Designing an antibody Fv against an integration host factor

The target is the actinobacterial-type integration host factor from Atopobiaceae.

Target sequence: MAGELRHISSSEVARELALRSAEARRATKRFKESIARGEVGVEEAFDSPLVARVRVVSFLQCFRGIGPTIANDFMSQAHVAPDRRVGGLGPHQREKLVDLVGRVLERQR

Starting Fv, numbered sequentially along each chain: VH: QVQLQESGPGLVAPSQSLSITCTVSGFSLFTSNVNWVRQPPGKGLEWLGMIRYNGREGYNSALKSRLSISKDNSKSQVFLKMNSLHTDDTARYYCARNRLSGFKYWGQGTTLTVSS VL: DIVLTQSPASLSASVGETVTITCRASGNIDIALAWYQQKQGKSPQLLVYYNSILMDGVPSRFSGSGSGTQYSLKINSLQPDDFGSYYCQHTGYSPATFGGGTKLEIK

Predicted structure:
């Protein structure tokens, strides 16, 4: 990657600030609700910038059928630290969590 | 790596039915949503509907009575059926992945011509 | 259903100019808006989603902005590769809806 990714431009700063606006917070809330309703694909949910700063344990609980016990169990299986945020997941951790979440959702029909 | 490819009949007579298949690879239909979009020649994009990973469908309300979307997860295929075709249904038909984060991945599209 | 009114329908501009395309929603969509570019004979390509987030590989001279019911795509310093058609899309609910499109042509 070119060094541009390590230097935040003024446009990138403005976008980051916009994502933290009241509208961005409402969009994140709706996005989490849409996860619960099955409106968002599992990989799409993991990859969304709207949840990148959400803790993995909270994020996993947005999926129907996943409570705190299951969320912590999945994090343990994927070797994810308890305080990890979604955007900080490594590729293998994400793949494992996507698989585990997918299995829960398949059982719901 | 993520790919979608549409295949369909190409030419169909009016009043007949259309069946188009979207074959996907590089991702699973057990965890991803797929959308259908069409574009008449020289005109804009029109969303037709979607099928969610859990099998729940959604449709363009103006076309709902003529559309049916289904899938076979194990074959990585999504199906679009449209009944009672008109010449106005002549278009390029696309399948595309995602929903709330926009359609990041599109097939190349397949052209349907409805002509007598 | 949300209706998107996109304007202008067509636009002529020269390389180096700055253009703005607008998209007005019939109701509040809270940044659930995407922008696409489509070249003649090709599939649409996602440029911007959630109003302001650029897809990887999209030049920073593209920017999305707006809130509520009014949104814009701005293209600074037009390049030859930027000519084509542009579409906005509401991404928040079913049905997803597209704007009518803007054809951006070289002057």
């Amino acid at each position: 990657m070119a060094g541009e990714l390590r230097h935040i431009s003024s446009s990138e700063v403005a976008r980051e600030l916009a994502l933290r606006s009241a509208e961005a917070r409402r969009a994140t809330k709706r996005f989490k609700e849409s996860i619960a309703r099955g409106e968002v694909g599992v990989e799409e949910a993991f990859d969304s910038p709207l949840v990148a700063r959400v803790r993995v344990v909270s994020f996993l609980q947005c999926f129907r059928g996943i409570g705190p016990t299951i969320a912590n169990d999945f994090m343990s299986q994927a070797h994810v630290a308890p305080d990890r945020r979604v955007g900080g997941l490594g590729p293998h951790q994400r793949e494992k969590l996507v698989d585990l979440v997918g299995r829960v959702l398949e059982r719901q029909r | 790596q993520v790919q979608l490819q549409e295949s369909g009949p190409g030419l169909v007579a009016p009043s007949q039915s259309l069946s188009i298949t979207c074959t996907v690879s590089g991702f699973s239909l057990f965890t991803s949503n797929v959308n259908w979009v069409r574009q008449p020649p020289g005109k804009g994009l029109e969303w037709l509907g979607m099928i969610r990973y859990n099998g729940r469908e959604g449709y363009n309300s103006a076309l709902k009575s003529r559309l049916s979307i289904s899938k076979d997860n194990s074959k990585s295929q999504v199906f679009l059926k449209m009944n009672s075709l008109h010449t106005d249904d002549t278009a390029r038909y696309y399948c595309a992945r995602n929903r709330l984060s926009g359609f990041k991945y599109w097939g190349q599209g397949t052209t349907l011509t409805v002509s007598s | 259903d949300i209706v998107l009114t996109q304007s202008p329908a067509s636009l002529s501009a020269s390389v180096g100019e700055t253009v703005t395309i607008t998209c007005r929603a019939s109701g509040n969509i809270d940044i659930a808006l995407a922008w696409y570019q489509q070249k003649q004979g090709k599939s649409p390509q996602l440029l911007v989603y959630y109003n302001s987030i650029l897809m990887d590989g999209v030049p920073s001279r593209f920017s999305g902005s707006g809130s509520g019911t009014q949104y814009s795509l701005k293209i600074n310093s037009l390049q030859p590769d930027d000519f084509g058609s542009y579409y906005c899309q509401h991404t928040g609910y079913s049905p997803a809806t597209f704007g009518g499109g803007t054809k951006l042509e070289i002057k």

All structures and binding effects here are computed predictions, not experimental measurements.

1. The first candidate carries H:S101Y in CDR-H3 (H: and L: mark the binder's heavy and light chains; target residues have no prefix). In the starting design, our initial reference, this serine hydrogen-bonds to E44 through both backbone and side chain. Is the target predicted to be bound less tightly after the substitution? Result: Yes, far less tightly. Tyrosine keeps the backbone bond and rests against P49, but the side-chain bond goes, the binder shifts, and H:T31 and H:S32 lose their hydrogen bonds to E43. The ring is probably too bulky for this polar site. The reference stands.

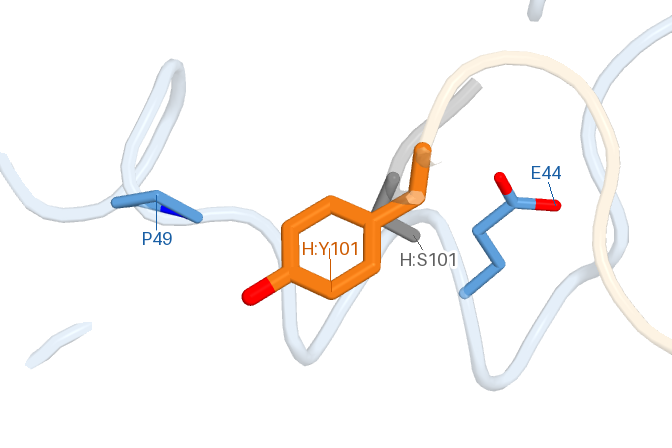
H:S101Y beside E44 and P49, with the old side chain gray, the new one orange and target residues blue. These views use one predicted model apiece and draw its polar contacts as dashes; only those that persist from model to model count as bonds in the text.

2. H:S32I replaces a CDR-H1 serine that hydrogen-bonds to E43. In the computational model, does it tighten or loosen the complex? Result: It loosens the complex. Isoleucine and H:F27 now lie against E43, and H:T31 gains a backbone bond to it, but the side-chain hydrogen bonds from both H:31 and H:32 disappear. Nonpolar contact seems a poor replacement for hydroxyls around a carboxylate, and serine stays.

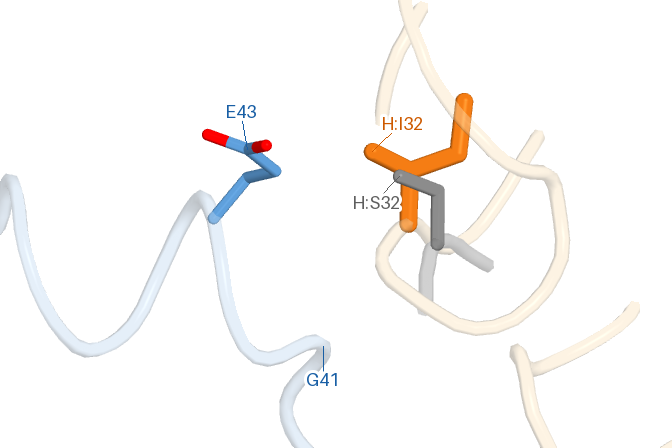
H:S32I with target residues G41 and E43.

3. L:Y49W changes a framework tyrosine that rests on P49. How would you classify its predicted effect on affinity: enhancing, neutral, or detrimental? Result: Detrimental. Tryptophan still meets P49. Elsewhere, H:R97 gains a salt bridge to E43, while H:T31 loses its hydrogen bond to E43 and H:N98 its contact with E44. The larger ring may disturb how the two chains sit on the target while adding little of its own. Tyrosine is retained.

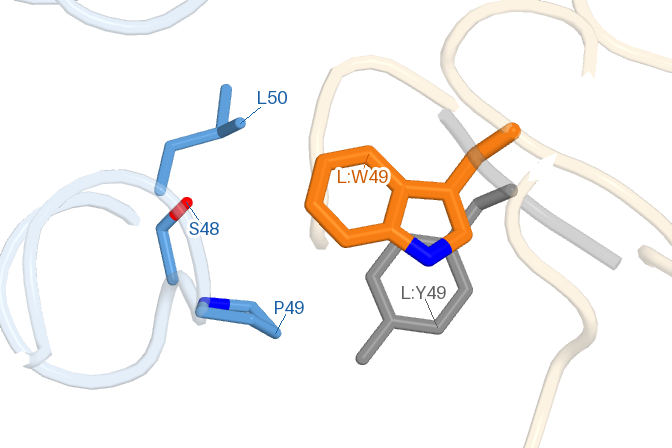
L:Y49W with target residues S48, P49 and L50.

4. H:T31L alters a CDR-H1 threonine that lies against V42, shares a backbone hydrogen bond with it, and also hydrogen-bonds to E43. Should we expect the target to be bound less tightly afterward? Result: No, the prediction is for tighter binding. Leucine preserves the backbone bond and packs against both V42 and E43, giving up the hydrogen bond to the latter. H:F30 reaches G102, and H:N54 and H:R56 bond to the backbone of G38. A larger nonpolar side chain likely fits the surface around V42 better. This candidate becomes the reference.

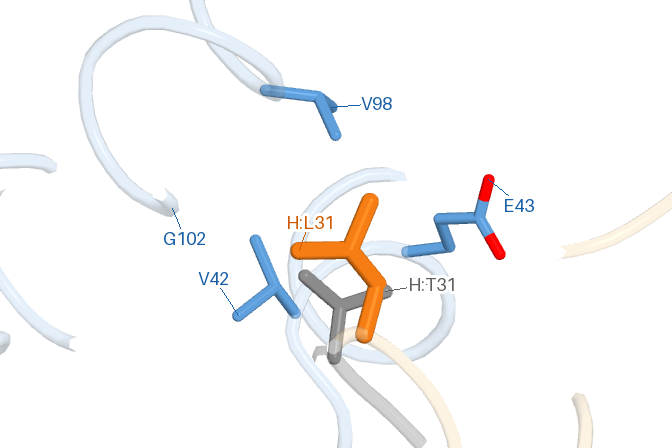
H:T31L with target residues V42, E43, V98 and G102.

5. H:L100H replaces a CDR-H3 leucine that, in the new reference, only grazes E44 and D47. Does the modelled complex tighten or loosen? Result: It tightens. Histidine settles against D47 and P49. H:L31 adds a backbone bond with E43 and contact with V98, and H:Y53 reaches V42, although the two recent bonds to G38 are lost. A polar ring plausibly suits this acidic edge better than leucine, while offering a flat face to proline. The reference now carries both H:T31L and H:L100H.

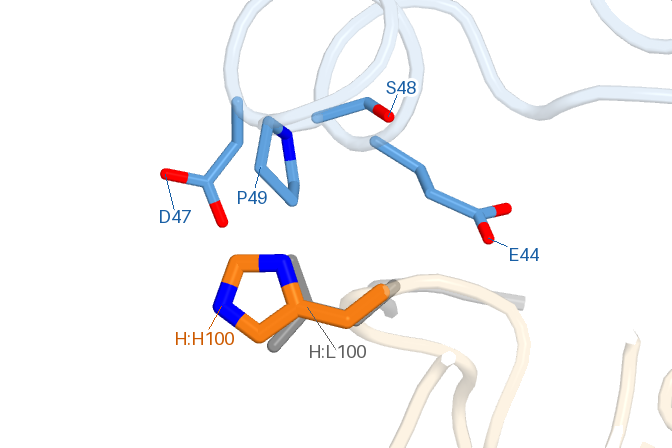
H:L100H with target residues E44, D47, S48 and P49.

6. H:N33S shortens a CDR-H1 asparagine that hydrogen-bonds to the backbone of E39. Is the computed effect on affinity enhancing, neutral, or detrimental? Result: Detrimental. Serine merely brushes E39 and G41, and H:L31 loses its contacts with E43 and V98, though H:H100 gains some with F31 and E44. Serine appears too short to make a bond that helps seat the loop. Asparagine stays.

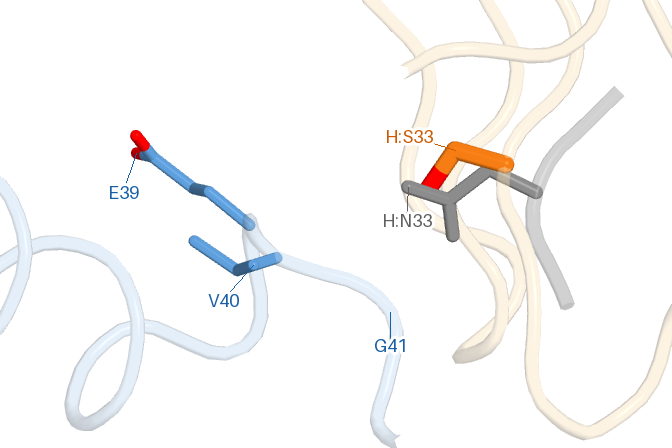
H:N33S with target residues E39, V40 and G41.

7. H:G55D adds a charged side chain at a CDR-H2 glycine with no consistent target contact. Will the target be bound less tightly in the model? Result: No, about equally tightly. Aspartate forms a salt bridge with R109, and H:N54 regains its bond to the G38 backbone. R109 ends the target chain, where mobility and exposure to water may make an ion pair worth little. The substitution is not carried forward.

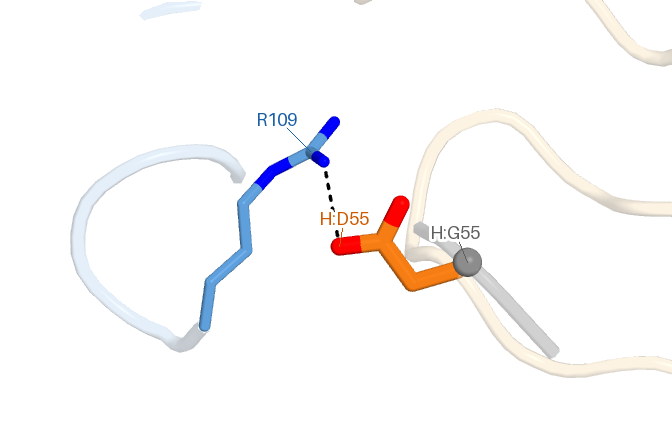
H:G55D with target residue R109.

8. L:I31Q exchanges a CDR-L1 isoleucine that sits against A27 on a target helix. In the model, does this tighten or loosen the complex? Result: It loosens the complex. Glutamine only skims E23. L:Y50 takes over the A27 contact but leaves P49, and the backbone bond from L:G68 to E23 breaks. The branched, nonpolar shape of isoleucine probably helps position the light chain along the helix. The reference is unchanged.

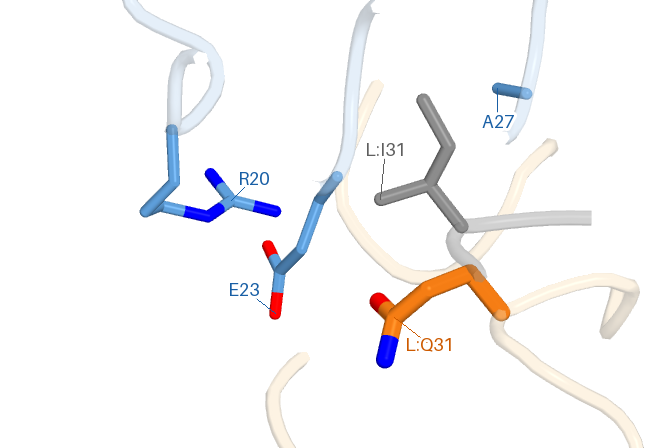
L:I31Q with target residues R20, E23 and A27.

9. H:N54L replaces a CDR-H2 asparagine in marginal contact with G38 and R109. Would you call its predicted effect on affinity enhancing, neutral, or detrimental? Result: Neutral. Leucine lies against R109 and L:D56 gains a salt bridge with R15, while H:L31 loses V98. These changes may offset one another, or each may matter little. The reference keeps its asparagine.

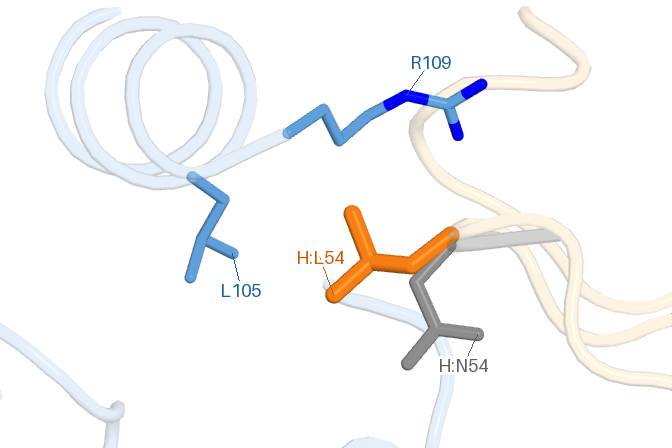
H:N54L with target residues L105 and R109, the old binder superimposed on the new pose.

10. H:S28E changes a CDR-H1 serine that lightly touches E43. Is the target expected to be held less tightly? Result: No, about equally tightly in the prediction. Glutamate finds no lasting partner on the target; elsewhere, L:I53 meets target residue L17 and H:N98 leaves E44. The new charge presumably remains in solvent, clear of E43. Serine is kept.

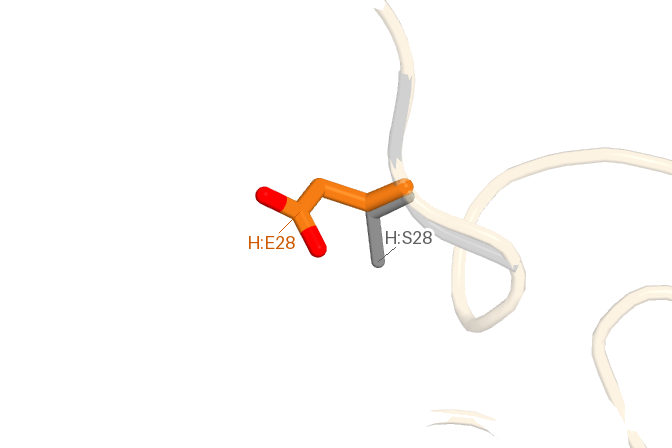
H:S28E with the old binder superimposed on the new pose and no target residue near enough to draw.

11. H:R52I replaces a CDR-H2 arginine that lies along E39. Does the computed complex tighten or loosen? Result: It loosens greatly. Isoleucine hardly reaches G38, and the binder moves on the target. H:Y53 loses V42, H:R56 loses its bond to the R37 backbone, and L:D30 comes near the like-charged E33. Arginine's length and positive charge likely help hold CDR-H2 over this acidic loop, even without a steady salt bridge in the reference. Arginine stays.

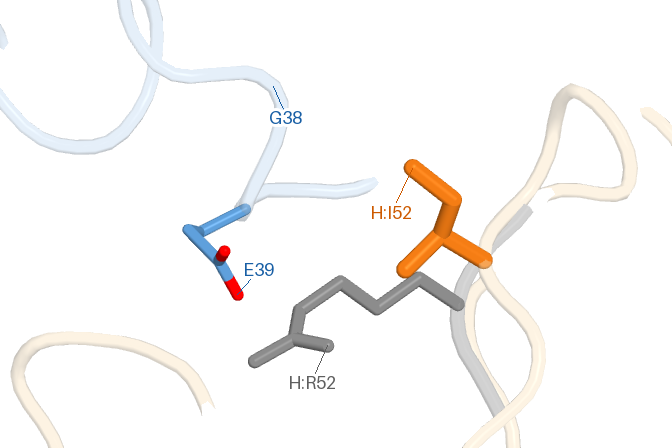
H:R52I with target residues G38 and E39.

12. L:D30G removes a CDR-L1 side chain that forms salt bridges with R26 and R30, packs against R26, and presses close to the like-charged E23. Is the modelled effect on affinity enhancing, neutral, or detrimental? Result: Neutral. Glycine makes only glancing contact with E23 and R30, and other light-chain contacts rearrange, with L:Y50 bonding to S48 and L:Y49 leaving P49. Relief from repulsion may balance the lost salt bridges. The reference stands.

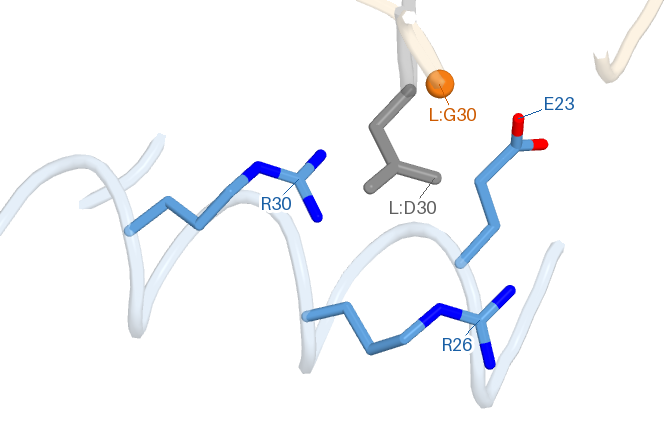
L:D30G with target residues E23, R26 and R30.

13. H:R97W replaces a CDR-H3 arginine that forms a salt bridge with E43 in the reference. Does the model have the target bound less tightly afterward? Result: Yes, less tightly. Tryptophan scarcely meets E43. Despite a few new contacts elsewhere, H:L31 loses V98 and its backbone bond with E43, and H:Y53 loses V42. A bulky neutral ring apparently cannot stand in for the charge partner of E43, and the candidate is set aside.

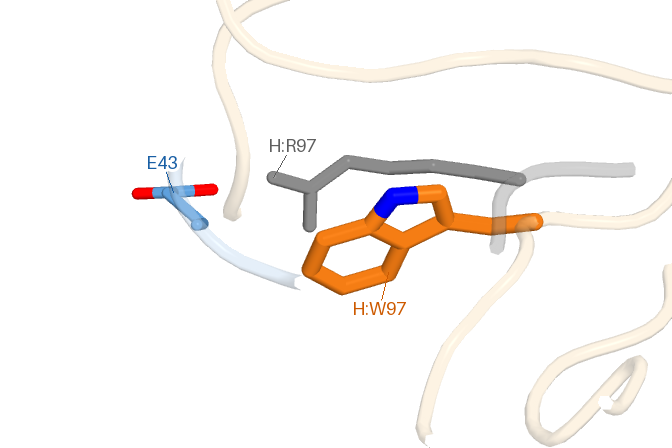
H:R97W with target residue E43.

14. L:I29N changes a CDR-L1 isoleucine that only brushes R30. In the computational model, does it tighten or loosen the complex? Result: It loosens the complex by a large margin. Asparagine has no stable target contact, and on the other chain H:L31 and H:Y53 lose V98 and V42, respectively. The contacts do not explain so large an effect. One possibility is that isoleucine supports CDR-L1 from within, as hydrophobic residues here often do. It remains in the reference.

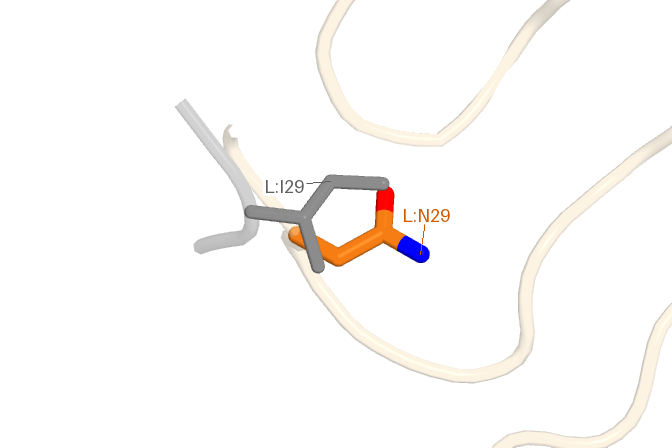
L:I29N, with no target residue close enough to be shown.

15. L:I31P returns to the CDR-L1 isoleucine resting on A27. How would you classify its predicted effect on affinity: enhancing, neutral, or detrimental? Result: Detrimental. Proline still meets A27, but the heavy-chain contacts reshuffle: H:H100 gains F31, while H:R99 loses its salt bridge with D47, H:L31 loses V98 and H:Y53 loses V42. Since glutamine also fares worse, the position seems to depend on isoleucine's shape and the loop geometry it allows, beyond simple contact with A27. Isoleucine stays.

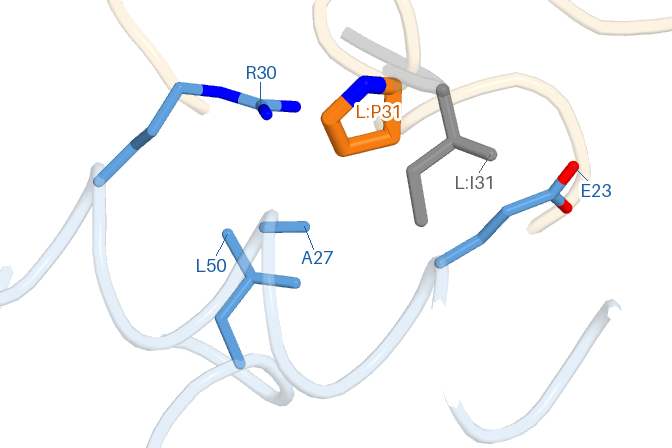
L:I31P with target residues E23, A27, R30 and L50.

The best design overall carries H:T31L and H:L100H, has a confidently modelled interface, and is predicted to bind more tightly than the start: VH: QVQLQESGPGLVAPSQSLSITCTVSGFSLFLSNVNWVRQPPGKGLEWLGMIRYNGREGYNSALKSRLSISKDNSKSQVFLKMNSLHTDDTARYYCARNRHSGFKYWGQGTTLTVSS VL: DIVLTQSPASLSASVGETVTITCRASGNIDIALAWYQQKQGKSPQLLVYYNSILMDGVPSRFSGSGSGTQYSLKINSLQPDDFGSYYCQHTGYSPATFGGGTKLEIK

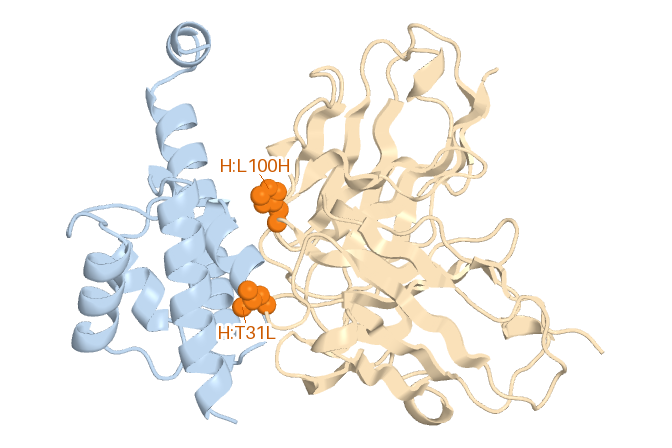
The whole final complex, with the target pale blue, the binder pale orange and the side chains that differ from the start as orange spheres.

The predictions favor a heavy chain that meets the acidic stretch from E39 to D47 with hydrogen-bond donors and positive charge. That means small hydroxyl side chains at H:32 and H:101 for E43 and E44, asparagine at H:33 for the E39 backbone, and arginines at H:52 and H:97 beside E39 and E43. They also favor nonpolar leucine at H:31, against V42 and V98, and the polar ring of histidine at H:100, against D47 and P49. H:Y53, H:R99 and L:Y93 contact the same region, though no substitution tests them.

On the light chain, the model prefers isoleucine at L:31 against A27, tyrosine over tryptophan at L:49 against P49, and isoleucine at L:29 despite its minimal contact. The predictions argue against putting bulky side chains in place of the hydrogen-bonding serines, trading H:R52 or H:R97 for hydrophobic residues, making either CDR-L1 isoleucine polar, or placing proline at L:31. New contacts with R109 bring no clear predicted gain, and removing the salt bridges of L:D30 brings no clear loss, so a contact is best judged together with its surroundings.